# Antibody Fv designs against a Chitinophaga DNA specificity protein

Target, a type I restriction modification DNA specificity domain-containing protein from Chitinophaga (possibly a single domain): MKDFTLQTYNPSAAQPGSLYLLSRGKNSGKPGFEPWRNSYVLFCDPDDLYKYYWCIYGMWQAKAFRQYLRGTCVQYISIGVMKTAIVSTMVAFSNINRYMDRLQAIAALELNLLQKIKLIEALKQSLLHSA

Starting Fv: VH: EVQLQESGPSLVKPSQTLSLTCSVTGVSITRYLWNWIRKFPGNKFEYMGYILPFGIALYNPSLKSRISFTRDTSKNQFYLKLNSVTTEDTATYYCAIGRMKIWGAGTTVTVSS VL: DVVMTQSPVSLPVSLGDQASISCRSSQSLDEGTAFYSLHWFLQKPGQSPKLLIYKNSNRESGVPDRFSGSGSGTDFTFKISRVEAEDLGVYFCFQSFHGPATFGGGTKLEIK

Here is the predicted structure of the unmutated complex.
């Protein structure tokens, strides 16, 4: 499972199969689908995008990237160290595909609930402002 | 087992908005990246962009001011809206999953007065 | 935008011949990575495109081994070792390494 590249942030590399990983601070390794300042761009096969996303998300949630942070002022993880950590985890986490449908369903449910919460807040505000 | 089918109007007048639906069976749209592609007369393809399950979309810059993608996970559908069409938007429109292994059948849209 | 130039535009062949299609990109698709985002599709009349080769040289599942892809940098080649009747149609290369992703102009494979 070494079928990806990792590069310094480059807006022109944003195409199918791109994932952005924070490169600095205690949130180093946090994955996202939109460009962030101080990120590395992971580029992979679009069919593997969510496999990489969930594996890296799990590493970040478990604080697995924090052990690699360097520097005294603004802590960072080097691109080479991040790539090695991801490769090692992808090999060890060969069964992520079994959970993929459940993880995606849970994420879709979470998004739907957040949108409904926003609607409820807007309705409450609208009612309180109509006199 | 995965199937995609585009639907929408076959004829749209210039300056109107083109709205297309991609209906998906055999897999949840929350699992994959979903593409829109169009083919112009003369065998010229244009990649239009993609939408992710979380609602994030990336568009071809040439279309960015006129195009938007949305989705409805409860209907297992995703949508293309293209504003202010001209005759140059006449094409067959396709949706496709992931690395574009599986495409829909395509829907031909003519933009004409 | 990265321009993908295919040659020839039309390729007349006899059944059983070897066929070779060239695709040239206006920018390198190889920036020192092992990951080439160059793909090959076939569209037969009245059908949707079919992915044949992904990431330069990988055959998609169900694609016969007579189809192959190779190349690097800006120069890429698609080959059919022995053309069969079901191989006729228009072949397209597609790059997704530089945004926006772009297609070549197509090569029509047809009987002499």
């Amino acid at each position: 499972m070494k079928d990806f590249t990792l590069q310094t942030y480059n807006p022109s590399a944003a195409q199918p199969g791109s994932l952005y990983l924070l490169s600095r601070g205690k949130n180093s390794g946090k994955p996202g689908f939109e460009p962030w300042r101080n990120s590395y761009v992971l580029f992979c096969d679009p069919d593997d995008l969510y496999k990489y996303y969930w594996c890296i998300y799990g590493m970040w949630q478990a604080k697995a990237f924090r052990q690699y942070l360097r520097g005294t002022c603004v802590q960072y993880i080097s691109i080479g160290v991040m790539k090695t950590a991801i490769v090692s985890t992808m090999v060890a986490f060969s069964n992520i595909n079994r959970y993929m449908d459940r993880l995606q369903a849970i994420a879709a449910l979470e998004l739907n609930l957040l949108q409904k919460i926003k609607l409820i807040e807007a309705l409450k505000q609208s009612l309180l402002h109509s006199a | 087992e995965v199937q995609l089918q585009e639907s929408g109007p076959s004829l749209v007048k210039p300056s109107q908005t083109l709205s297309l639906t991609c209906s998906v069976t055999g897999v949840s749209i929350t699992r994959y990246l979903w593409n829109w592609i169009r083919k112009f007369p003369g065998n010229k393809f244009e990649y239009m962009g993609y939408i992710l399950p979380f609602g994030i979309a990336l568009y071809n810059p040439s279309l960015k001011s006129r195009i938007s993608f949305t989705r409805d996970t409860s209907k297992n559908q995703f949508y293309l809206k293209l504003n202010s069409v001209t005759t140059e938007d006449t094409a067959t429109y396709y949706c496709a999953i992931g690395r574009m292994k599986i495409w829909g059948a395509g829907t031909t849209v003519t933009v004409s007065s | 935008d990265v321009v993908m130039t295919q040659s020839p535009v039309s390729l007349p062949v006899s059944l059983g011949d070897q066929a070779s299609i060239s695709c040239r990109s206006s920018q390198s698709l190889d920036e020192g990575t092992a990951f080439y985002s160059l793909h090959w599709f076939l569209q037969k009349p009245g059908q949707s495109p079919k992915l044949l080769i992904y990431k330069n040289s990988n055959r998609e599942s169900g694609v016969p081994d007579r189809f192959s892809g190779s190349g690097s940098g800006t120069d890429f080649t698609f080959k059919i070792s022995r053309v069969e009747a079901e191989d006729l149609g228009v072949y397209f290369c597609f790059q997704s390494f530089h945004g926006p992703a772009t297609f070549g102009g197509g090569t029509k494979l047809e009987i002499k």

The site combined helical residues around Asp47, Tyr50 and Gln104 with loops carrying Pro16, Phe33 and Asp45. The heavy chain covered the helices and Pro16, while the light chain lay near target Thr5 and Phe43. Binder residues are marked heavy or light, and numbering runs sequentially along each chain.

Every structure and binding effect described here was computed, not measured. Each design was built on and compared with the baseline, the best sequence up to that point.

## Design 1: light p.Thr33Pro + light p.Phe97Leu

Light Thr33 rested on target Thr5, and light Phe97 made a backbone hydrogen bond to target Gln15. Put simply, the pair was predicted to make the binder stick far less tightly. No reliable pose emerged. Proline may have distorted CDR-L1, but the two effects could not be separated.

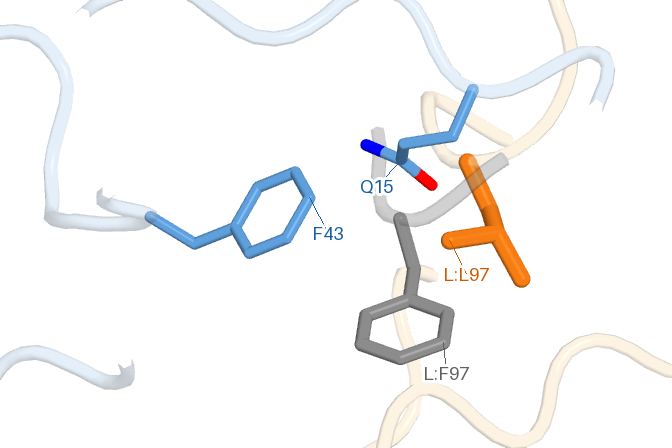
Light p.Phe97Leu beside target Gln15 and Phe43, with the old side chain gray, the new one orange and target residues blue. The close-ups each come from a single predicted structure, whose polar contacts are dashed; the discussion ignores those that don't recur across predictions.

## Design 2: heavy p.Thr30Tyr + heavy p.Arg99Asn

Heavy Thr30 had a backbone hydrogen bond to target Gln104, and heavy Arg99 formed salt bridges with target Asp45 and Asp47. Given these mutations, the binder was expected to bind worse. Its placement was uncertain. Short, neutral asparagine cannot form salt bridges, a plausible cost beside two acids.

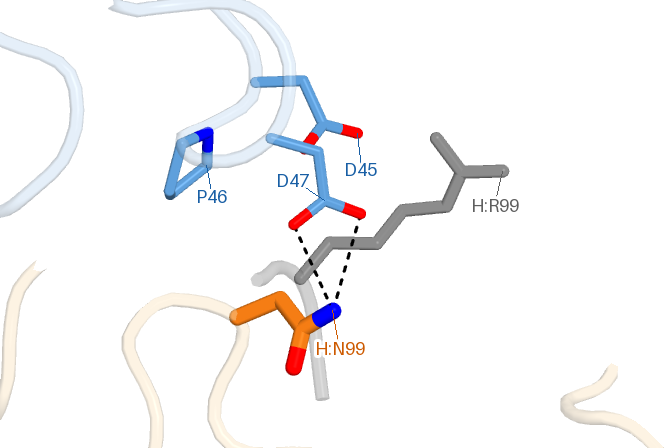
Heavy p.Arg99Asn with target Asp45, Pro46 and Asp47.

## Design 3: heavy p.Tyr32Phe + light p.Tyr54Trp

Heavy Tyr32 grazed target Tyr50, and light Tyr54, in the framework, grazed target Asp45. The variant bound worse in the model. It had no dependable pose, and such faint original contacts did not explain the decline.

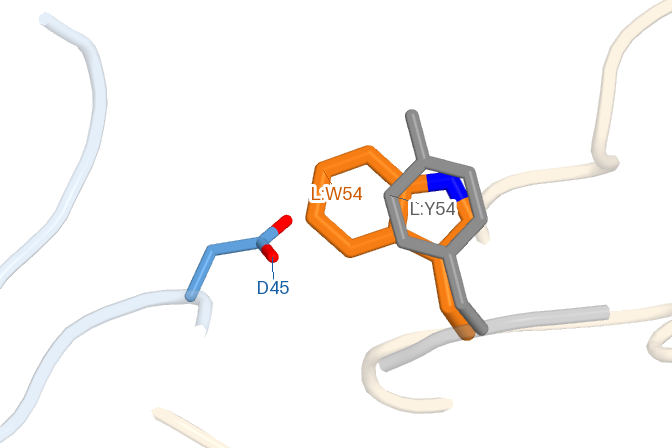
Light p.Tyr54Trp with target Asp45.

## Design 4: heavy p.Thr30Ser + light p.Thr33Pro

These mutations replaced the threonines that contacted target Gln104 and Thr5, respectively. The variant showed poorer predicted binding. Again the complex could not be modelled with confidence. Sharing light Pro33 with design 1 made the proline a suspect, though it was never tested alone.

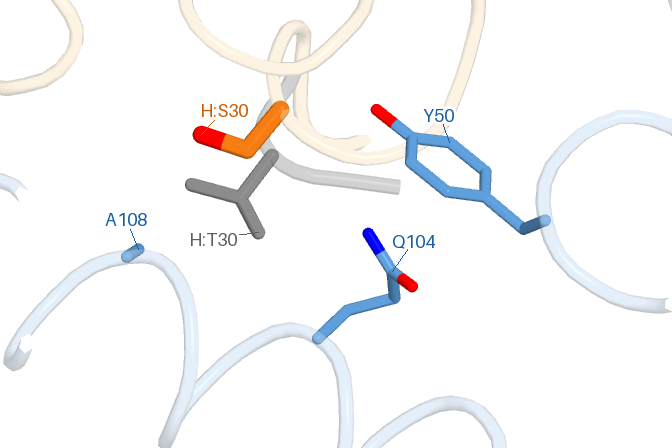
Heavy p.Thr30Ser with target Tyr50, Gln104 and Ala108.

## Design 5: heavy p.Thr30Ser + heavy p.Pro53Leu + light p.Phe35Trp

Heavy Thr30 bonded to target Gln104, heavy Pro53 lay against target Tyr50, and light Phe35 touched target Asp3, Thr5, Phe43 and Cys44. The variant probably bound better, by prediction, and became the baseline.

Heavy Ser30 kept the Gln104 bond. Heavy Leu53 reached target Phe33, Tyr50 and Gln104, and both it and heavy Tyr32 gained backbone hydrogen bonds to Tyr50. Light Trp35 found no stable partner, and light Thr33 and Ser37 lost their packing. Leucine's reach across an aromatic surface was a plausible source of the gain, but it was not isolated.

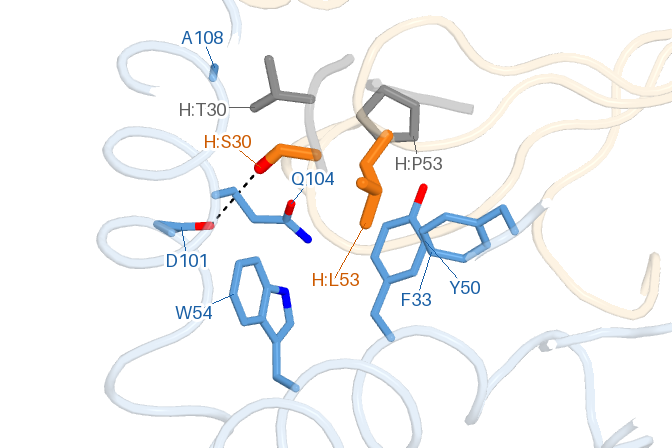
Heavy p.Pro53Leu + p.Thr30Ser with target Phe33, Tyr50, Trp54 and Gln104.

## Design 6: heavy p.Arg31Gly + heavy p.Leu33Glu + heavy p.Leu53Asp

Heavy Arg31 paired with target Asp101, heavy Leu33 touched target Pro46, and heavy Leu53 covered target Phe33, Tyr50 and Gln104. Carrying all three mutations, the binder formed a far weaker predicted interaction than the baseline. No convincing pose was found. Removing a salt bridge while placing two acids against largely nonpolar surfaces was probably costly.

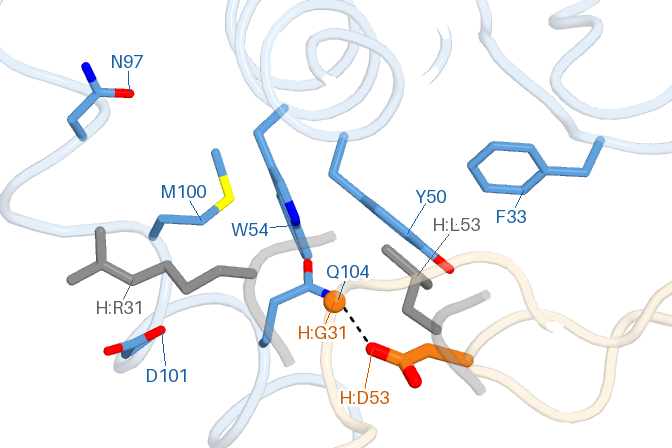
Heavy p.Leu53Asp + p.Arg31Gly with target Phe33, Tyr50, Asp101 and Gln104.

## Design 7: heavy p.Phe54Leu + light p.Glu31Val

Heavy Phe54 contacted target Phe33, Ala107 and Leu111, while light Glu31 had no consistent partner. The pair made the binder stick more tightly in the model and was carried forward.

Heavy Leu54 settled against target Ala107, Ala108 and Leu111, and light Val31 brushed target Thr5 and Gln7. Leucine may have fitted this aliphatic helix face better than a flat ring. Dropping a negative charge from the light chain could also have helped.

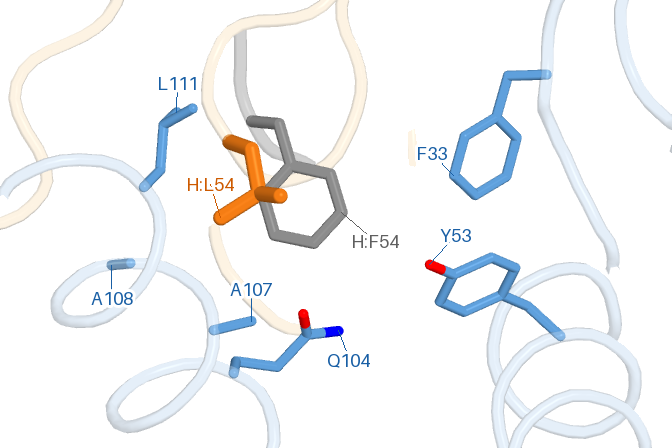
Heavy p.Phe54Leu with target Phe33, Ala107, Ala108 and Leu111.

## Design 8: heavy p.Leu52Asn + heavy p.Ile56Tyr + heavy p.Arg99Asp

Heavy Leu52 and Ile56 both leaned on target Phe33, and heavy Arg99 bridged target Asp45 and Asp47. With these mutations, the binder was expected to bind far worse. It lacked a trustworthy pose. An aspartate facing two others would likely be repelled, and the changes around Phe33 may have added to the loss.

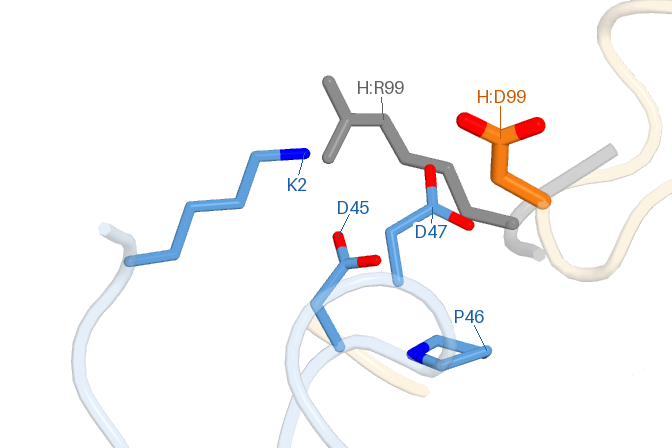
Heavy p.Arg99Asp with target Asp45, Pro46 and Asp47.

## Design 9: heavy p.Leu52Phe + light p.Ser37Phe

Heavy Leu52 touched only target Phe33, and light Ser37 had no lasting contact. The variant bound better in the prediction and became the baseline.

Heavy Phe52 spanned target Phe33, Leu49 and Tyr50, while light Phe37 covered target Phe43 and Cys44. Heavy Leu53 and Leu54 also reached target Trp54, although hydrogen bonds from heavy Tyr32 and Tyr50 disappeared. Both rings seemed to fill hydrophobic space, so neither earned sole credit.

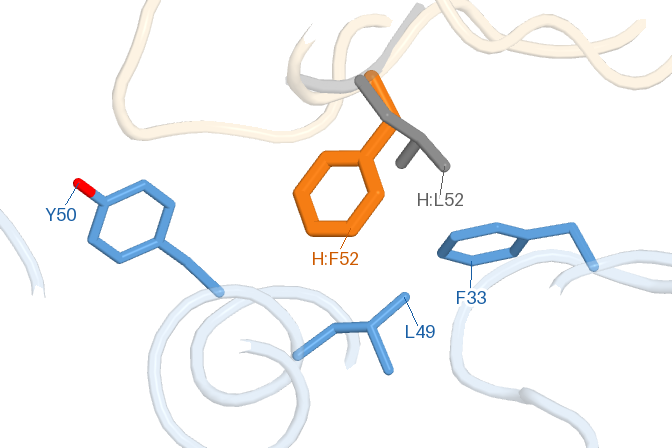
Heavy p.Leu52Phe with target Phe33, Leu49 and Tyr50.

## Design 10: heavy p.Tyr50Thr + heavy p.Arg99Asn

Heavy Tyr50 lay over target Gln15 and Pro16, and heavy Arg99 engaged target Asp45, Pro46 and Asp47. The variant showed much poorer computed binding. Its pose was unresolved. It presumably lost both the salt bridges and the ring's packing against proline.

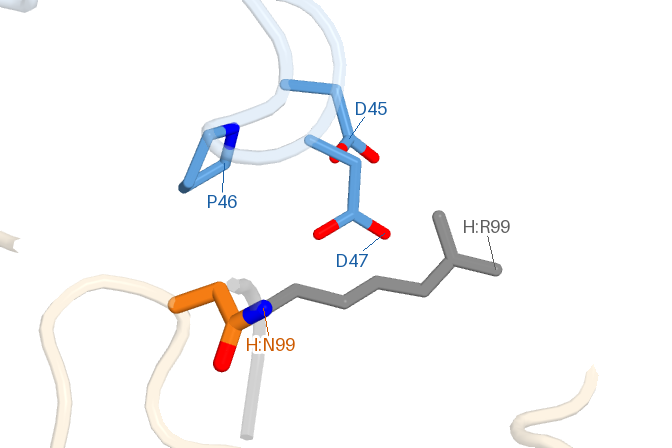
Heavy p.Arg99Asn with target Asp45, Pro46 and Asp47.

## Design 11: heavy p.Arg99Gln + light p.Pro100Asn

Heavy Arg99 held target Asp45 and Asp47, whereas light Pro100 only skimmed target Ala14. The model indicated that this variant probably bound far worse.

Heavy Gln99 kept the Pro46 contact and the backbone hydrogen bond to Asp47, but neither salt bridge, suggesting that the charge mattered. Light Asn100 had no steady contact, and heavy Leu33 and Tyr47 left target Pro16, offering a second explanation.

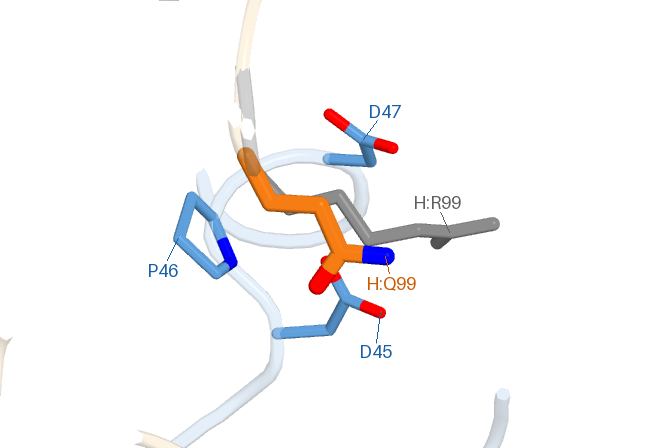
Heavy p.Arg99Gln with target Asp45, Pro46 and Asp47.

## Design 12: heavy p.Ser30Asn + heavy p.Arg31Gln + heavy p.Phe52Gly

Heavy Ser30 bonded to target Gln104, heavy Arg31 met target Tyr50 and Asp101, and heavy Phe52 covered target Phe33, Leu49 and Tyr50. The mutated binder's computed interaction was far weaker than the baseline's.

Heavy Asn30 preserved the backbone bond, heavy Gln31 offered Asp101 only a hydrogen bond, and heavy Gly52 made no stable contact. The emptied hydrophobic patch and missing salt bridge were the likely causes.

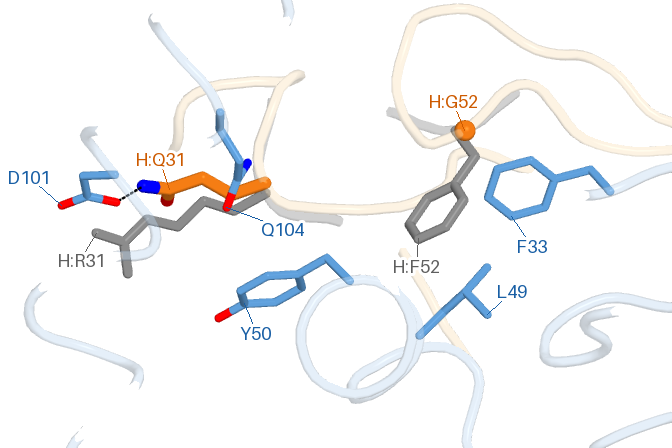
Heavy p.Arg31Gln + p.Phe52Gly with target Phe33, Leu49, Tyr50 and Asp101.

## Design 13: heavy p.Phe52Asn + light p.Pro100Asp

Heavy Phe52 sat on target Phe33, Leu49 and Tyr50, and light Pro100 grazed target Ala14. The pair was predicted to make the binder stick less tightly.

Heavy Asn52 retained only Phe33, and light Asp100 had no steady partner. The binder shifted, pulling heavy Leu33, Tyr47 and Tyr50 off target Pro16. A small polar side chain probably covered the hydrophobic patch poorly, though losing the proline may also have counted.

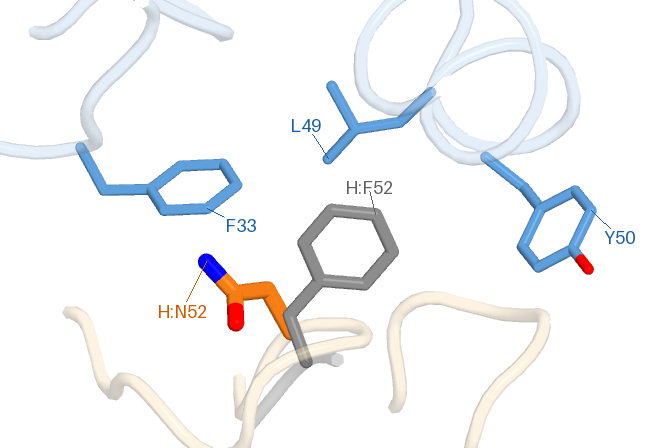
Heavy p.Phe52Asn with target Phe33, Leu49 and Tyr50.

## Design 14: heavy p.Arg31Met + light p.Pro100Leu

Heavy Arg31 touched target Tyr50 and paired with Asp101, while light Pro100 lay at the edge of target Ala14. Given these mutations, the binder was expected to bind worse.

The pose moved. Heavy Met31 contacted target Tyr50, Asn97 and Met100 without a salt bridge, and light Leu100 met target Pro16 as heavy Leu33, Tyr47 and Tyr50 left it. All three replacements of light Pro100 coincided with lost heavy-chain packing on Pro16, so this proline may have supported the arrangement indirectly.

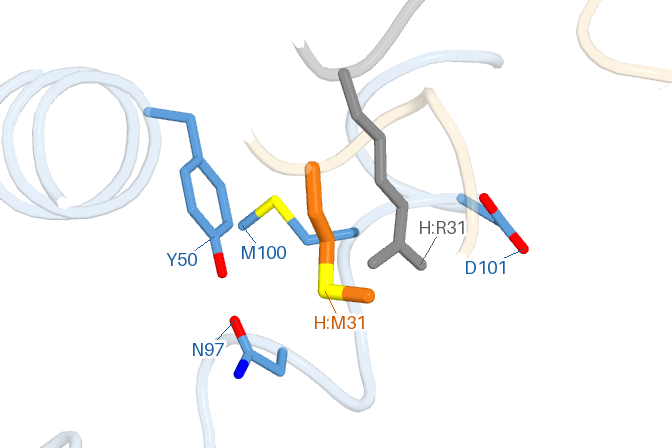
Heavy p.Arg31Met with target Tyr50, Asn97, Met100 and Asp101.

## Design 15: heavy p.Phe52Ile + light p.Thr33Ser

Heavy Phe52 spanned target Phe33, Leu49 and Tyr50, and light Thr33 brushed target Thr5. The variant bound worse in the model.

Heavy Ile52 reached the same three residues, and light Ser33 lost its faint contact, so the contacts explained little. An aromatic ring may simply have filled the patch better than isoleucine or the original leucine.

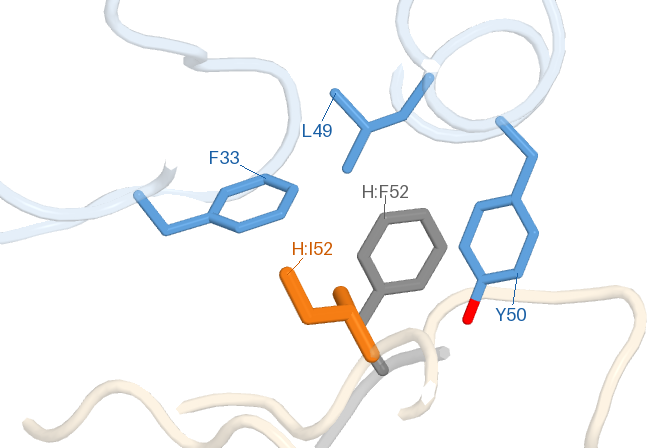
Heavy p.Phe52Ile with target Phe33, Leu49 and Tyr50.

## Design 16: heavy p.Tyr50Phe + heavy p.Leu53Lys

Heavy Tyr50 rested on target Gln15 and Pro16, and heavy Leu53 on target Tyr53 and Trp54. The variant showed much poorer predicted binding. No credible pose resulted. Burying lysine's charge, like aspartate's earlier, was a likely penalty, although the missing tyrosine hydroxyl could have contributed.

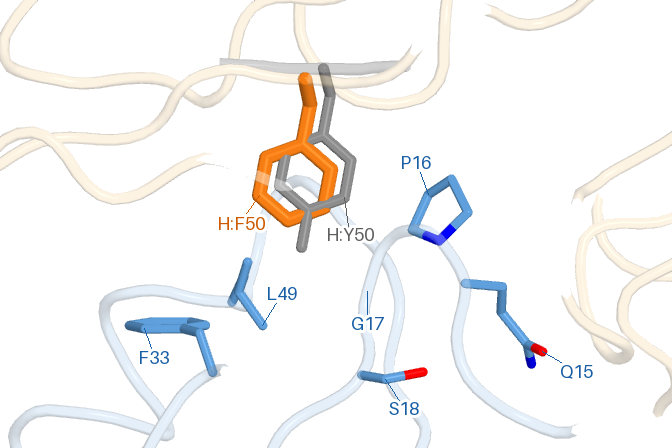
Heavy p.Tyr50Phe with target Gln15, Pro16 and Phe33.

## The final design

Design 9 was the best overall, with far better predicted binding than the start and a moderately confident interface. It carried heavy p.Thr30Ser + p.Leu52Phe + p.Pro53Leu + p.Phe54Leu and light p.Glu31Val + p.Phe35Trp + p.Ser37Phe. In its model, light Trp35 contacted target Asp3 and Phe4, and light Val31 made a backbone hydrogen bond to target Gln7.

Final Fv: VH: EVQLQESGPSLVKPSQTLSLTCSVTGVSISRYLWNWIRKFPGNKFEYMGYIFLLGIALYNPSLKSRISFTRDTSKNQFYLKLNSVTTEDTATYYCAIGRMKIWGAGTTVTVSS VL: DVVMTQSPVSLPVSLGDQASISCRSSQSLDVGTAWYFLHWFLQKPGQSPKLLIYKNSNRESGVPDRFSGSGSGTDFTFKISRVEAEDLGVYFCFQSFHGPATFGGGTKLEIK

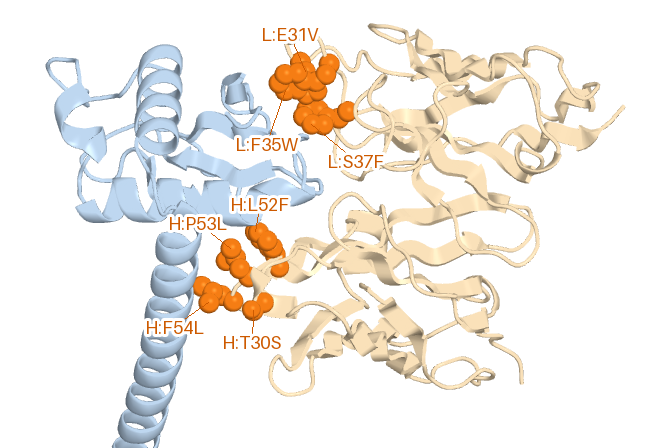
The final complex, with the target pale blue, the binder pale orange and side chains that differ from the start as orange spheres.

## What the target wants

The predictions favored a hydrophobic CDR-H2: phenylalanine at heavy 52 against target Phe33, Leu49 and Tyr50, leucine at heavy 53 against Tyr53 and Trp54, and leucine at heavy 54 against Ala107, Ala108 and Leu111. Phenylalanine at light 37 suited target Phe43 and Cys44. They also favored arginine at heavy 99 for target Asp45 and Asp47, and at heavy 31 for target Asp101, with heavy Leu33, Tyr47 and Tyr50 gathered around target Pro16.

Because mutations always came in groups, each preference remained an inference. The predictions argued against replacing either arginine, putting a charge at heavy 53, shrinking heavy 52, replacing heavy Tyr50 or light Pro100, and introducing proline at light 33.